# Substitutions at the interface of an antibody Fv with UPF0102 protein FD145_541

The starting design was an antibody Fv that sat with both its heavy chain (HC) and light chain (LC) against a helix and nearby strands of UPF0102 protein FD145_541, from the Cyanobacteriota/Melainabacteria group. All structures and effects on binding were computed, not measured.

Target: MGKESFQIGITGEIIAVEYLTQKGLSVIDRNFHSQQGEIDIIAKDGDIIVFVEVKYYSFRSYGSPLGSVRKSKRQSIIHAAQTFLYKKNLRQINCRFDVISIYRDSGGKTNIDYIKDAFYVN

Starting design: VH: QITLKESGPTLVKPTQTLTLTCTFSGFSFSKSGVIISWIRQPPGKALEWLASIFSDDHKLNNPSLKSRLTVTKDTSKNQVVLTMTNMDPVDTATYYCARLRFTEDYYLIIDVWGQGTLVTVSS VL: DIQMTQSPSSLSTSVGDRVTITCRASQGIYNDLAWYQQKPGKAPKLLIYAADELQSGVASRFSGSGSGTDFTFTISSLQPEDVATYFCQQFLDFPGTFGQGTKLEIK

Predicted structure:
Amino acid sequence: MGKESFQIGITGEIIAVEYLTQKGLSVIDRNFHSQQGEIDIIAKDGDIIVFVEVKYYSFRSYGSPLGSVRKSKRQSIIHAAQTFLYKKNLRQINCRFDVISIYRDSGGKTNIDYIKDAFYVN
Amino acid sequence: QITLKESGPTLVKPTQTLTLTCTFSGFSFSKSGVIISWIRQPPGKALEWLASIFSDDHKLNNPSLKSRLTVTKDTSKNQVVLTMTNMDPVDTATYYCARLRFTEDYYLIIDVWGQGTLVTVSS
Amino acid sequence: DIQMTQSPSSLSTSVGDRVTITCRASQGIYNDLAWYQQKPGKAPKLLIYAADELQSGVASRFSGSGSGTDFTFTISSLQPEDVATYFCQQFLDFPGTFGQGTKLEIK
């Protein structure tokens, strides 16, 4: 059973995309990379550009703080988001940073916690 | 009723490029949770996933076939197209297009298959 | 890649008999296993997903069980229309992989 936790990879990202789409968001990019960092999913919620961090948990990690992103990772995501907006010539666009946490419990059930506005630019 | 139908050549010479079209009806590709995939079955062997395309144009190819595969879509025609380069006799198989989707509890399944088309690669 | 090993490769039995087919994964896949039926000359059809969940419209004589690496597909009472090849599939992660199939015949 412990070995199953290492097999949630590409499918975890696909689950996140499916979940966001069911919530009405339109996914516009995945796995955006910049020199300063990366963004797992970029989506639109109406006129808002949403930068989404996807967190995968093994069942051994169950109970870790959901939705939290370390300060250095937050800054990396913010810098990558700024790079994306610059490259797309998007100015004066409302943005937010969300987190999706995905984990499989011991019975194999997928659990998803979605935190809107999980962190802000400061 | 949901249907998927493969079309394209049934005979290809070695080194040629295979182009197959999947035409589907009874659902919208623009809806979330729909993934169109290509799967093949060589005679007497297991089914093998080739490539998948998502409604947002994200694509996944079987890494063992790497750059040989290209998958594209035309949402207005309800079509997905597979291109496979440098065909070899070992690529002789029945080629299926298939609809993948998530169940409510996030299992990925193939819920609809096309009838398949046999492609023979020989000189 | 996650390899799926299916046994037996073929099976011949009588109408009314209980049929058991097994599938083993090379590593743990939770319960992310599906069973398909492919009748001669026809497209495959999904019977069971999540190891034991019967797809809508599928006869109740079909069932599945197992988790982790070892999975079982059962037909409780074989019917003539059940002549087909049966195969398992995992899609826990890409690439999705299939068992080689079990050809079921009536003797």

Numbering is sequential along each chain. Binder residues are marked HC or LC, and unmarked residues belong to the target.

Along the helix, HC F54, HC L60, HC F102 and LC F94 together covered I10, I14 and I15, while LC L92 and LC D93 hydrogen-bonded to T11. HC Y106 spanned helix and strand. On either side, HC D56 formed a salt bridge with R30, and LC D32 with R104. Each round modified the template, meaning the best design up to that point.

## The helix face and R30

Round 1 substituted F to Y at HC position 102, where the ring had rested on I14, I15 and E18. Predicted affinity fell sharply, and no reliable pose emerged. The added hydroxyl may have been too bulky or too costly to bury against this largely nonpolar patch.

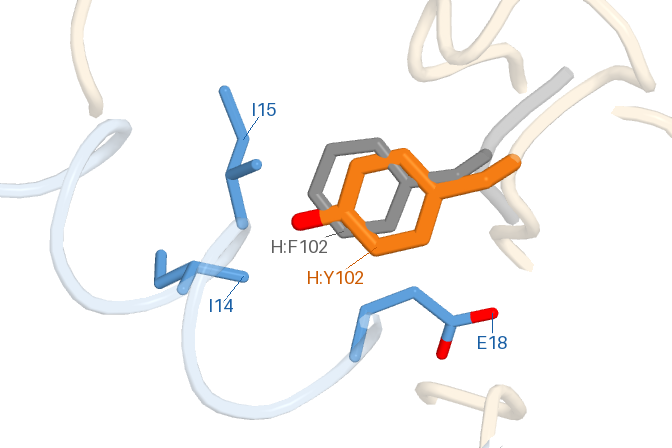
F to Y at HC position 102, overlaid on the template pose, with the old side chain gray, the new one orange and target I14, I15 and E18 blue. These views use one predicted model apiece and draw its polar contacts as dashes; the discussion ignores those that don't recur across predictions.

Round 2 combined F to T at HC position 102, Y to S at HC position 106 and Y to N at LC position 30. HC F102 had lain on the helix, and LC Y30 against R104 and G108. HC Y106 had touched I15, E18, T110 and I112 and hydrogen-bonded to Q22. The variant was predicted to bind more weakly. Its placement was uncertain, but exchanging three rings for small polar groups probably removed useful packing.

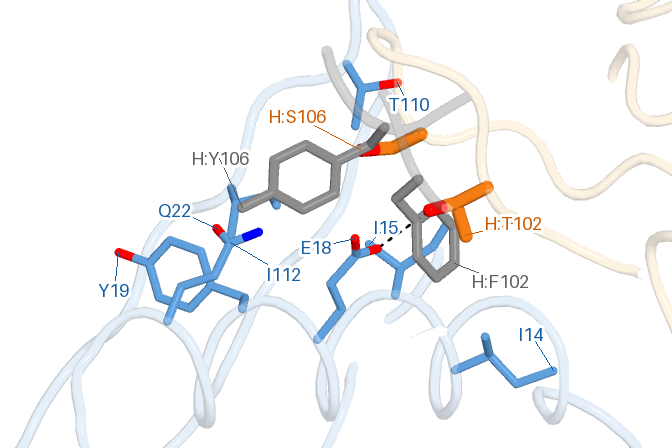
Y to S at HC position 106 and F to T at HC position 102, near I14, I15, E18 and Q22.

In round 3, D to V at HC position 56 replaced the salt-bridge partner of R30. Predicted affinity dropped steeply, leaving no dependable model of the complex. Valine cannot pair with arginine, so the lost charge interaction was the likely cause.

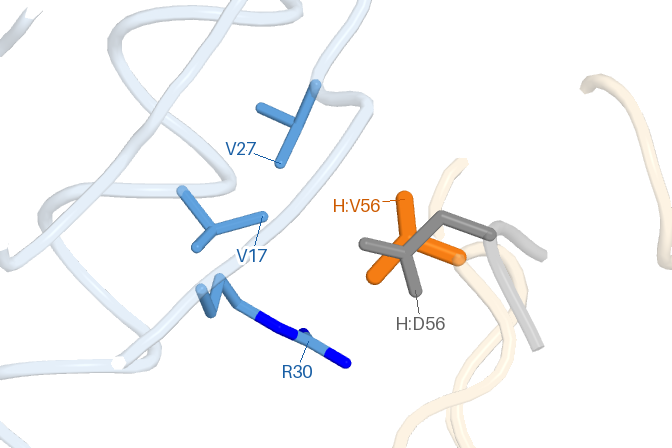
D to V at HC position 56, with V17, V27 and R30.

Round 4 introduced H to E at HC position 58, Q to H at LC position 27 and D to F at LC position 93. HC H58 had leaned on R30, LC Q27 had grazed Q7, and LC D93 had hydrogen-bonded to T11 and the backbone of I10 and T11. Much weaker binding was predicted. The new contacts could not be resolved, and although lost hydrogen bonds may have contributed, no single substitution could be blamed.

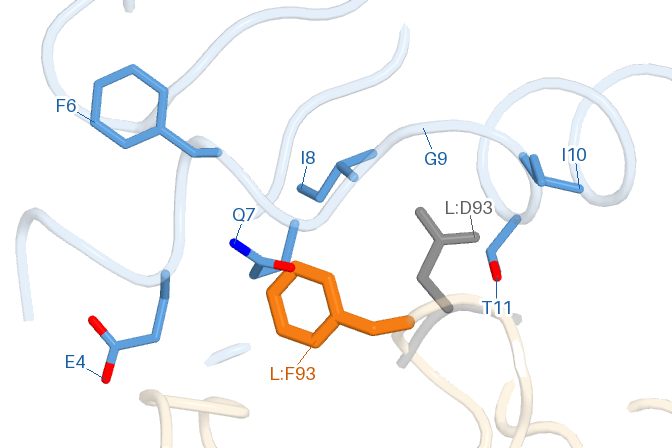
D to F at LC position 93, overlaid on the template pose near Q7, I10 and T11.

Round 5 paired G to S at HC position 33 with H to Y at HC position 58. The glycine backbone had hydrogen-bonded to E18, and the histidine had contacted R30. This variant was predicted to bind more tightly and became the template. HC S33 hydrogen-bonded to E18, and HC Y58 lay against R30. A new hydroxyl near the glutamate or a broader ring against the arginine could each have helped.

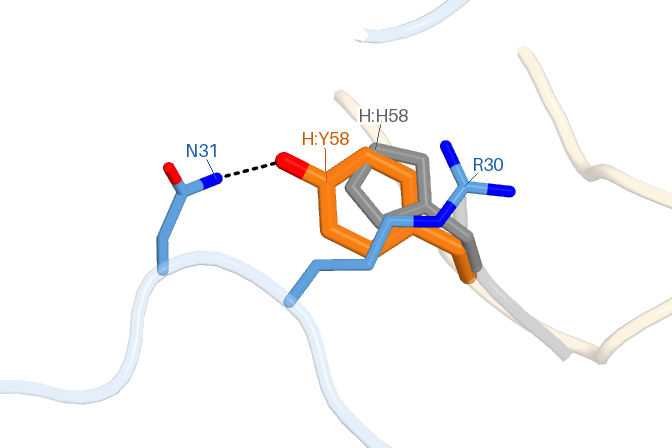
H to Y at HC position 58, beside R30 and N31.

## CDR-H3 and the strands around R104

Round 6 made the substitutions Y to L at HC position 106 and Y to N at LC position 30. In this template, HC Y106 had touched I15, E18, Y19, T110 and I112 and hydrogen-bonded to Q22, whereas LC Y30 had no persistent contact. Predicted affinity fell. The leucine kept a backbone hydrogen bond to R104 and contact with T110 but lost the helix, and the asparagine only brushed F59. Leucine's shorter reach was a plausible cause, though it was not tested alone.

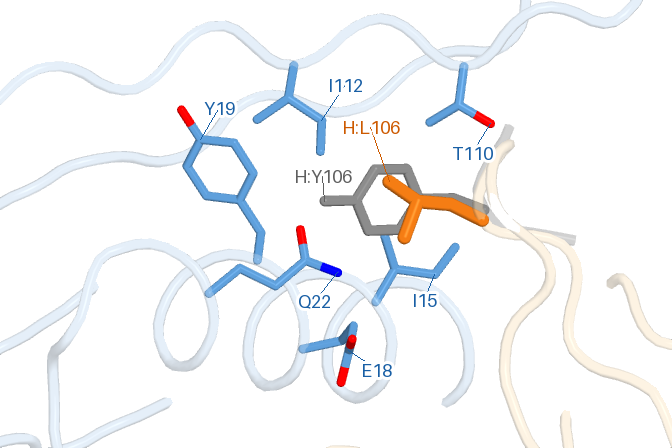
Y to L at HC position 106, among I15, E18, Y19, Q22, T110 and I112.

Round 7 tested Y to R at HC position 107, where tyrosine had rested on G108 and hydrogen-bonded to its backbone. Predicted affinity rose, and the substitution was carried forward. Arginine kept the hydrogen bond, while HC D105 gained contact with K109 and a hydrogen bond to the T110 backbone. Better seating of the loop may have outweighed the closeness of the new positive charge to R104.

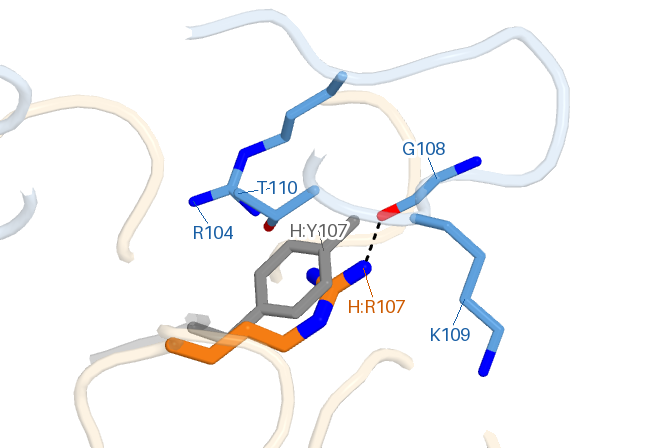
Y to R at HC position 107, with R104, G108, K109 and T110.

Round 8 combined F to N at HC position 102, D to Q at HC position 105 and F to Y at LC position 94. HC F102 had covered I14, I15 and E18, HC D105 had engaged K109 and T110, and LC F94 had contacted I10, T11 and I14. The variant was predicted to bind far more weakly and could not be placed with confidence. Added polarity against the helix isoleucines was one possible reason, and disturbance of the strand contacts another.

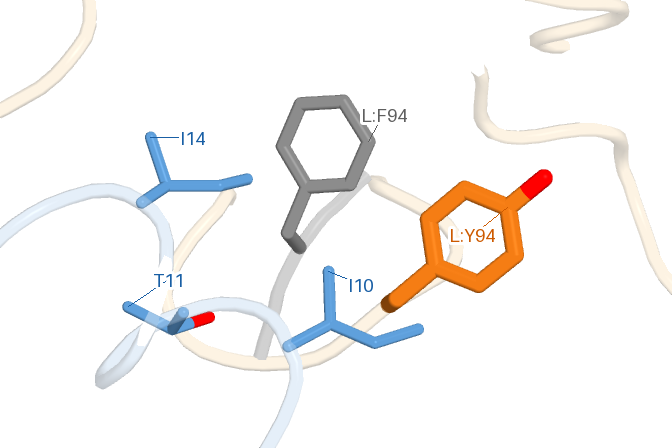
F to Y at LC position 94, overlaid on the template pose near I10, T11 and I14.

## The LC loops and neighbouring CDR-H3

Round 9 introduced Y to F at LC position 30, which had touched S58, and D to I at LC position 93, which by then only grazed T11. A large fall in predicted affinity followed. The phenylalanine contacted F6 instead, and the isoleucine remained marginal at T11. The tyrosine hydroxyl may have helped position its ring, but the two effects were not separated.

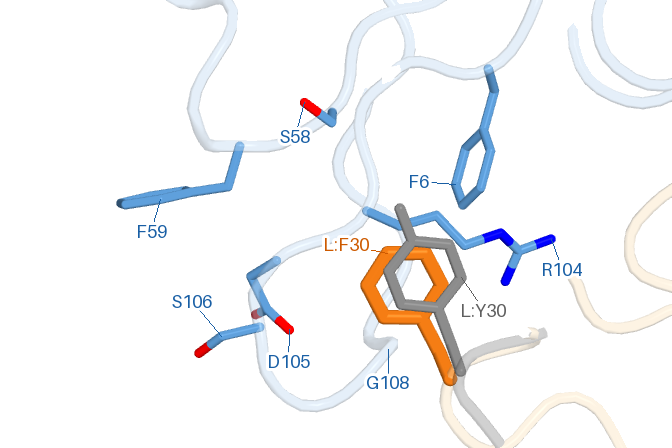
Y to F at LC position 30, with F6, S58, F59 and R104.

Round 10 comprised R to Y at HC position 107, I to L at HC position 109 and E to T at LC position 53. Only the arginine had engaged the target, bonding to the G108 backbone near R104. Predicted affinity was essentially unchanged, and the template was retained. The restored tyrosine skimmed R104 and G108, HC D105 lost its strand contacts, and LC Y30 gained contact with G108. These shifts may have offset one another, suggesting that the arginine's advantage depended on context.

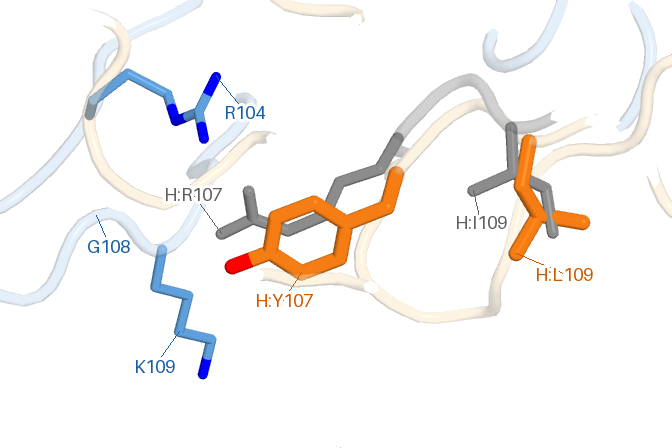
R to Y at HC position 107 and I to L at HC position 109, with R104, G108 and K109.

Round 11 altered the LC with Q to E at position 55, F to T at position 91 and D to I at position 93. The first two sites had lacked stable contacts, and the aspartate had scarcely reached T11. Tighter binding was predicted, and all three substitutions entered the template. LC I93 nestled against Q7, I8 and F59, while LC E55 and LC T91 made no lasting contact. LC D1 gained a salt bridge with K3, the LC L92 backbone switched its hydrogen bond from T11 to Y56, and LC F94 left I10. Since the same isoleucine had found little to touch in round 9, its accompanying residues probably allowed the loop to settle differently.

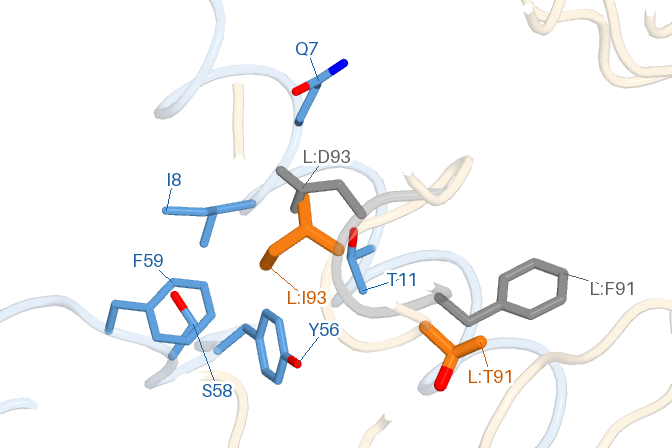
D to I at LC position 93 and F to T at LC position 91, with Q7, I8, Y56 and F59.

Round 12 reversed a charge with E to K at HC position 104, a site without a regular target partner. Predicted affinity held level, and the substitution was not kept. LC Y30 gained contacts with F59 and G108, and LC L92 lost its bond to Y56. The lysine itself found no partner, which probably explained the tolerance.

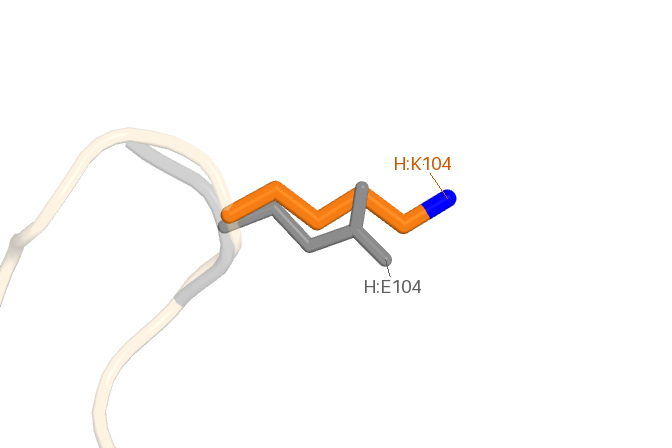
E to K at HC position 104, with no target residue close enough to draw.

Round 13 brought together F to D at HC position 102, D to K at LC position 32 and F to E at LC position 94. Both rings had lain on the helix around I14, and the aspartate had paired with R104. Predicted affinity fell heavily, with no trustworthy pose. Carboxylates against isoleucines and a lysine facing arginine could all have been unfavorable.

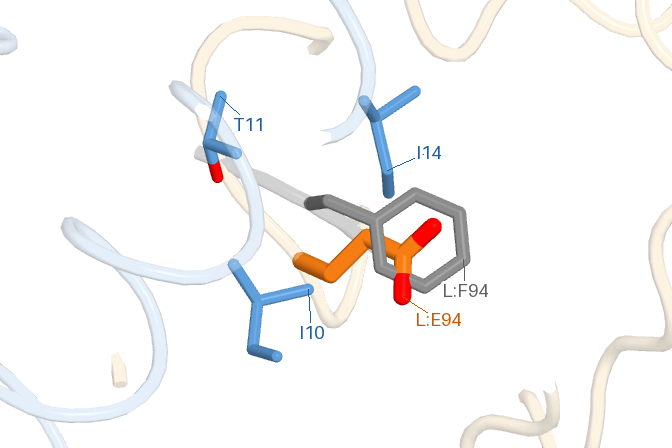
F to E at LC position 94, overlaid on the template pose beside I10, T11 and I14.

Round 14 substituted Y to E at LC position 30, where tyrosine had hydrogen-bonded to the S58 backbone and leaned on R104. The variant was predicted to bind much more weakly, and its position was unresolved. A negative charge near R104 apparently could not replace the ring and its hydroxyl.

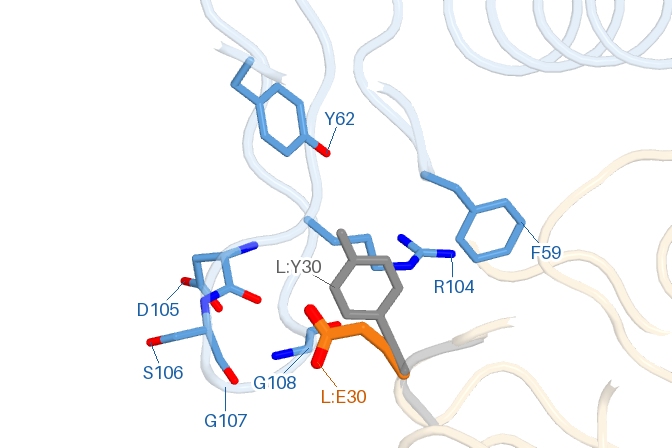
Y to E at LC position 30, overlaid on the template pose near F59, R104 and G108.

## The surfaces around R30 and I14

Round 15 combined Y to I at HC position 58, G to I at LC position 28 and P to Q at LC position 95. The tyrosine had contacted R30 and hydrogen-bonded to N31, while the glycine had brushed F59 and the proline Q7. Predicted affinity fell markedly. HC I58 kept R30 but lost N31, LC I28 had no stable contact, LC Q95 met Q7, and LC Y30 left R104. The missing hydrogen bond may have mattered, as may replacing glycine and proline, which often shape loops.

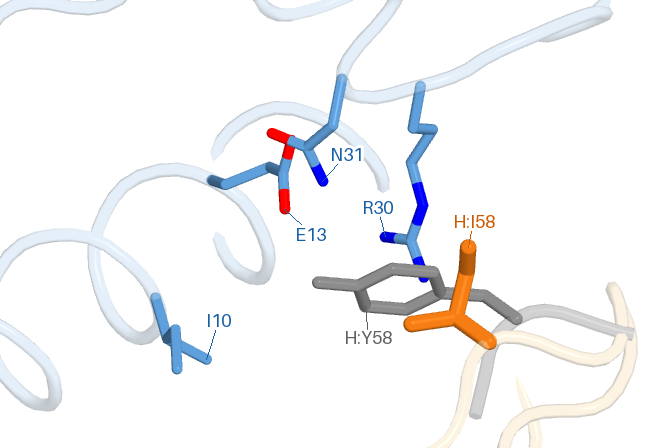
Y to I at HC position 58, with I10, E13, R30 and N31.

Round 16 tested L to I at HC position 108, which had lightly touched I14. Predicted binding was about the same, so the template stood. Isoleucine sat more fully against I14, while LC L92 lost its bond to Y56. The two similar nonpolar side chains appeared interchangeable here.

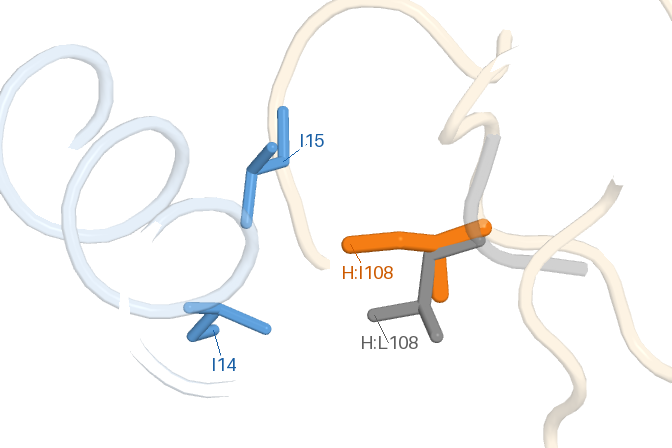
L to I at HC position 108, beside I14 and I15.

## The interface as a whole

The best design came from round 11. It carried G to S at position 33, H to Y at position 58 and Y to R at position 107 in the HC, with Q to E at position 55, F to T at position 91 and D to I at position 93 in the LC. It was predicted to bind far more tightly than the starting design, with moderate confidence in the modelled interface.

Final design: VH: QITLKESGPTLVKPTQTLTLTCTFSGFSFSKSSVIISWIRQPPGKALEWLASIFSDDYKLNNPSLKSRLTVTKDTSKNQVVLTMTNMDPVDTATYYCARLRFTEDYRLIIDVWGQGTLVTVSS VL: DIQMTQSPSSLSTSVGDRVTITCRASQGIYNDLAWYQQKPGKAPKLLIYAADELESGVASRFSGSGSGTDFTFTISSLQPEDVATYFCQQTLIFPGTFGQGTKLEIK

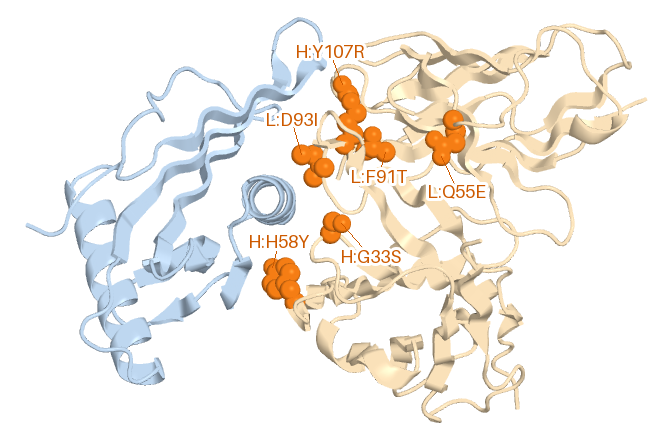
The final complex, with the target pale blue, the binder pale orange and side chains that differ from the start as orange spheres.

The predictions favored nonpolar rings on the helix isoleucines, most clearly HC F102 and, on less direct evidence, LC F94. Around them, they favored aspartates facing the target's arginines, HC D56 at R30 and probably LC D32 at R104. Tyrosines suited sites offering both packing and a hydrogen bond, namely LC position 30 and, judging from combined substitutions, HC positions 58 and 106. HC R107 near the strand and LC I93 against I8 and F59 appeared useful in some contexts only.

The changes to avoid, by these predictions, were adding polarity over the helix (even one hydroxyl at HC position 102), removing the acidic partner of R30, and replacing those three tyrosines with smaller or charged residues.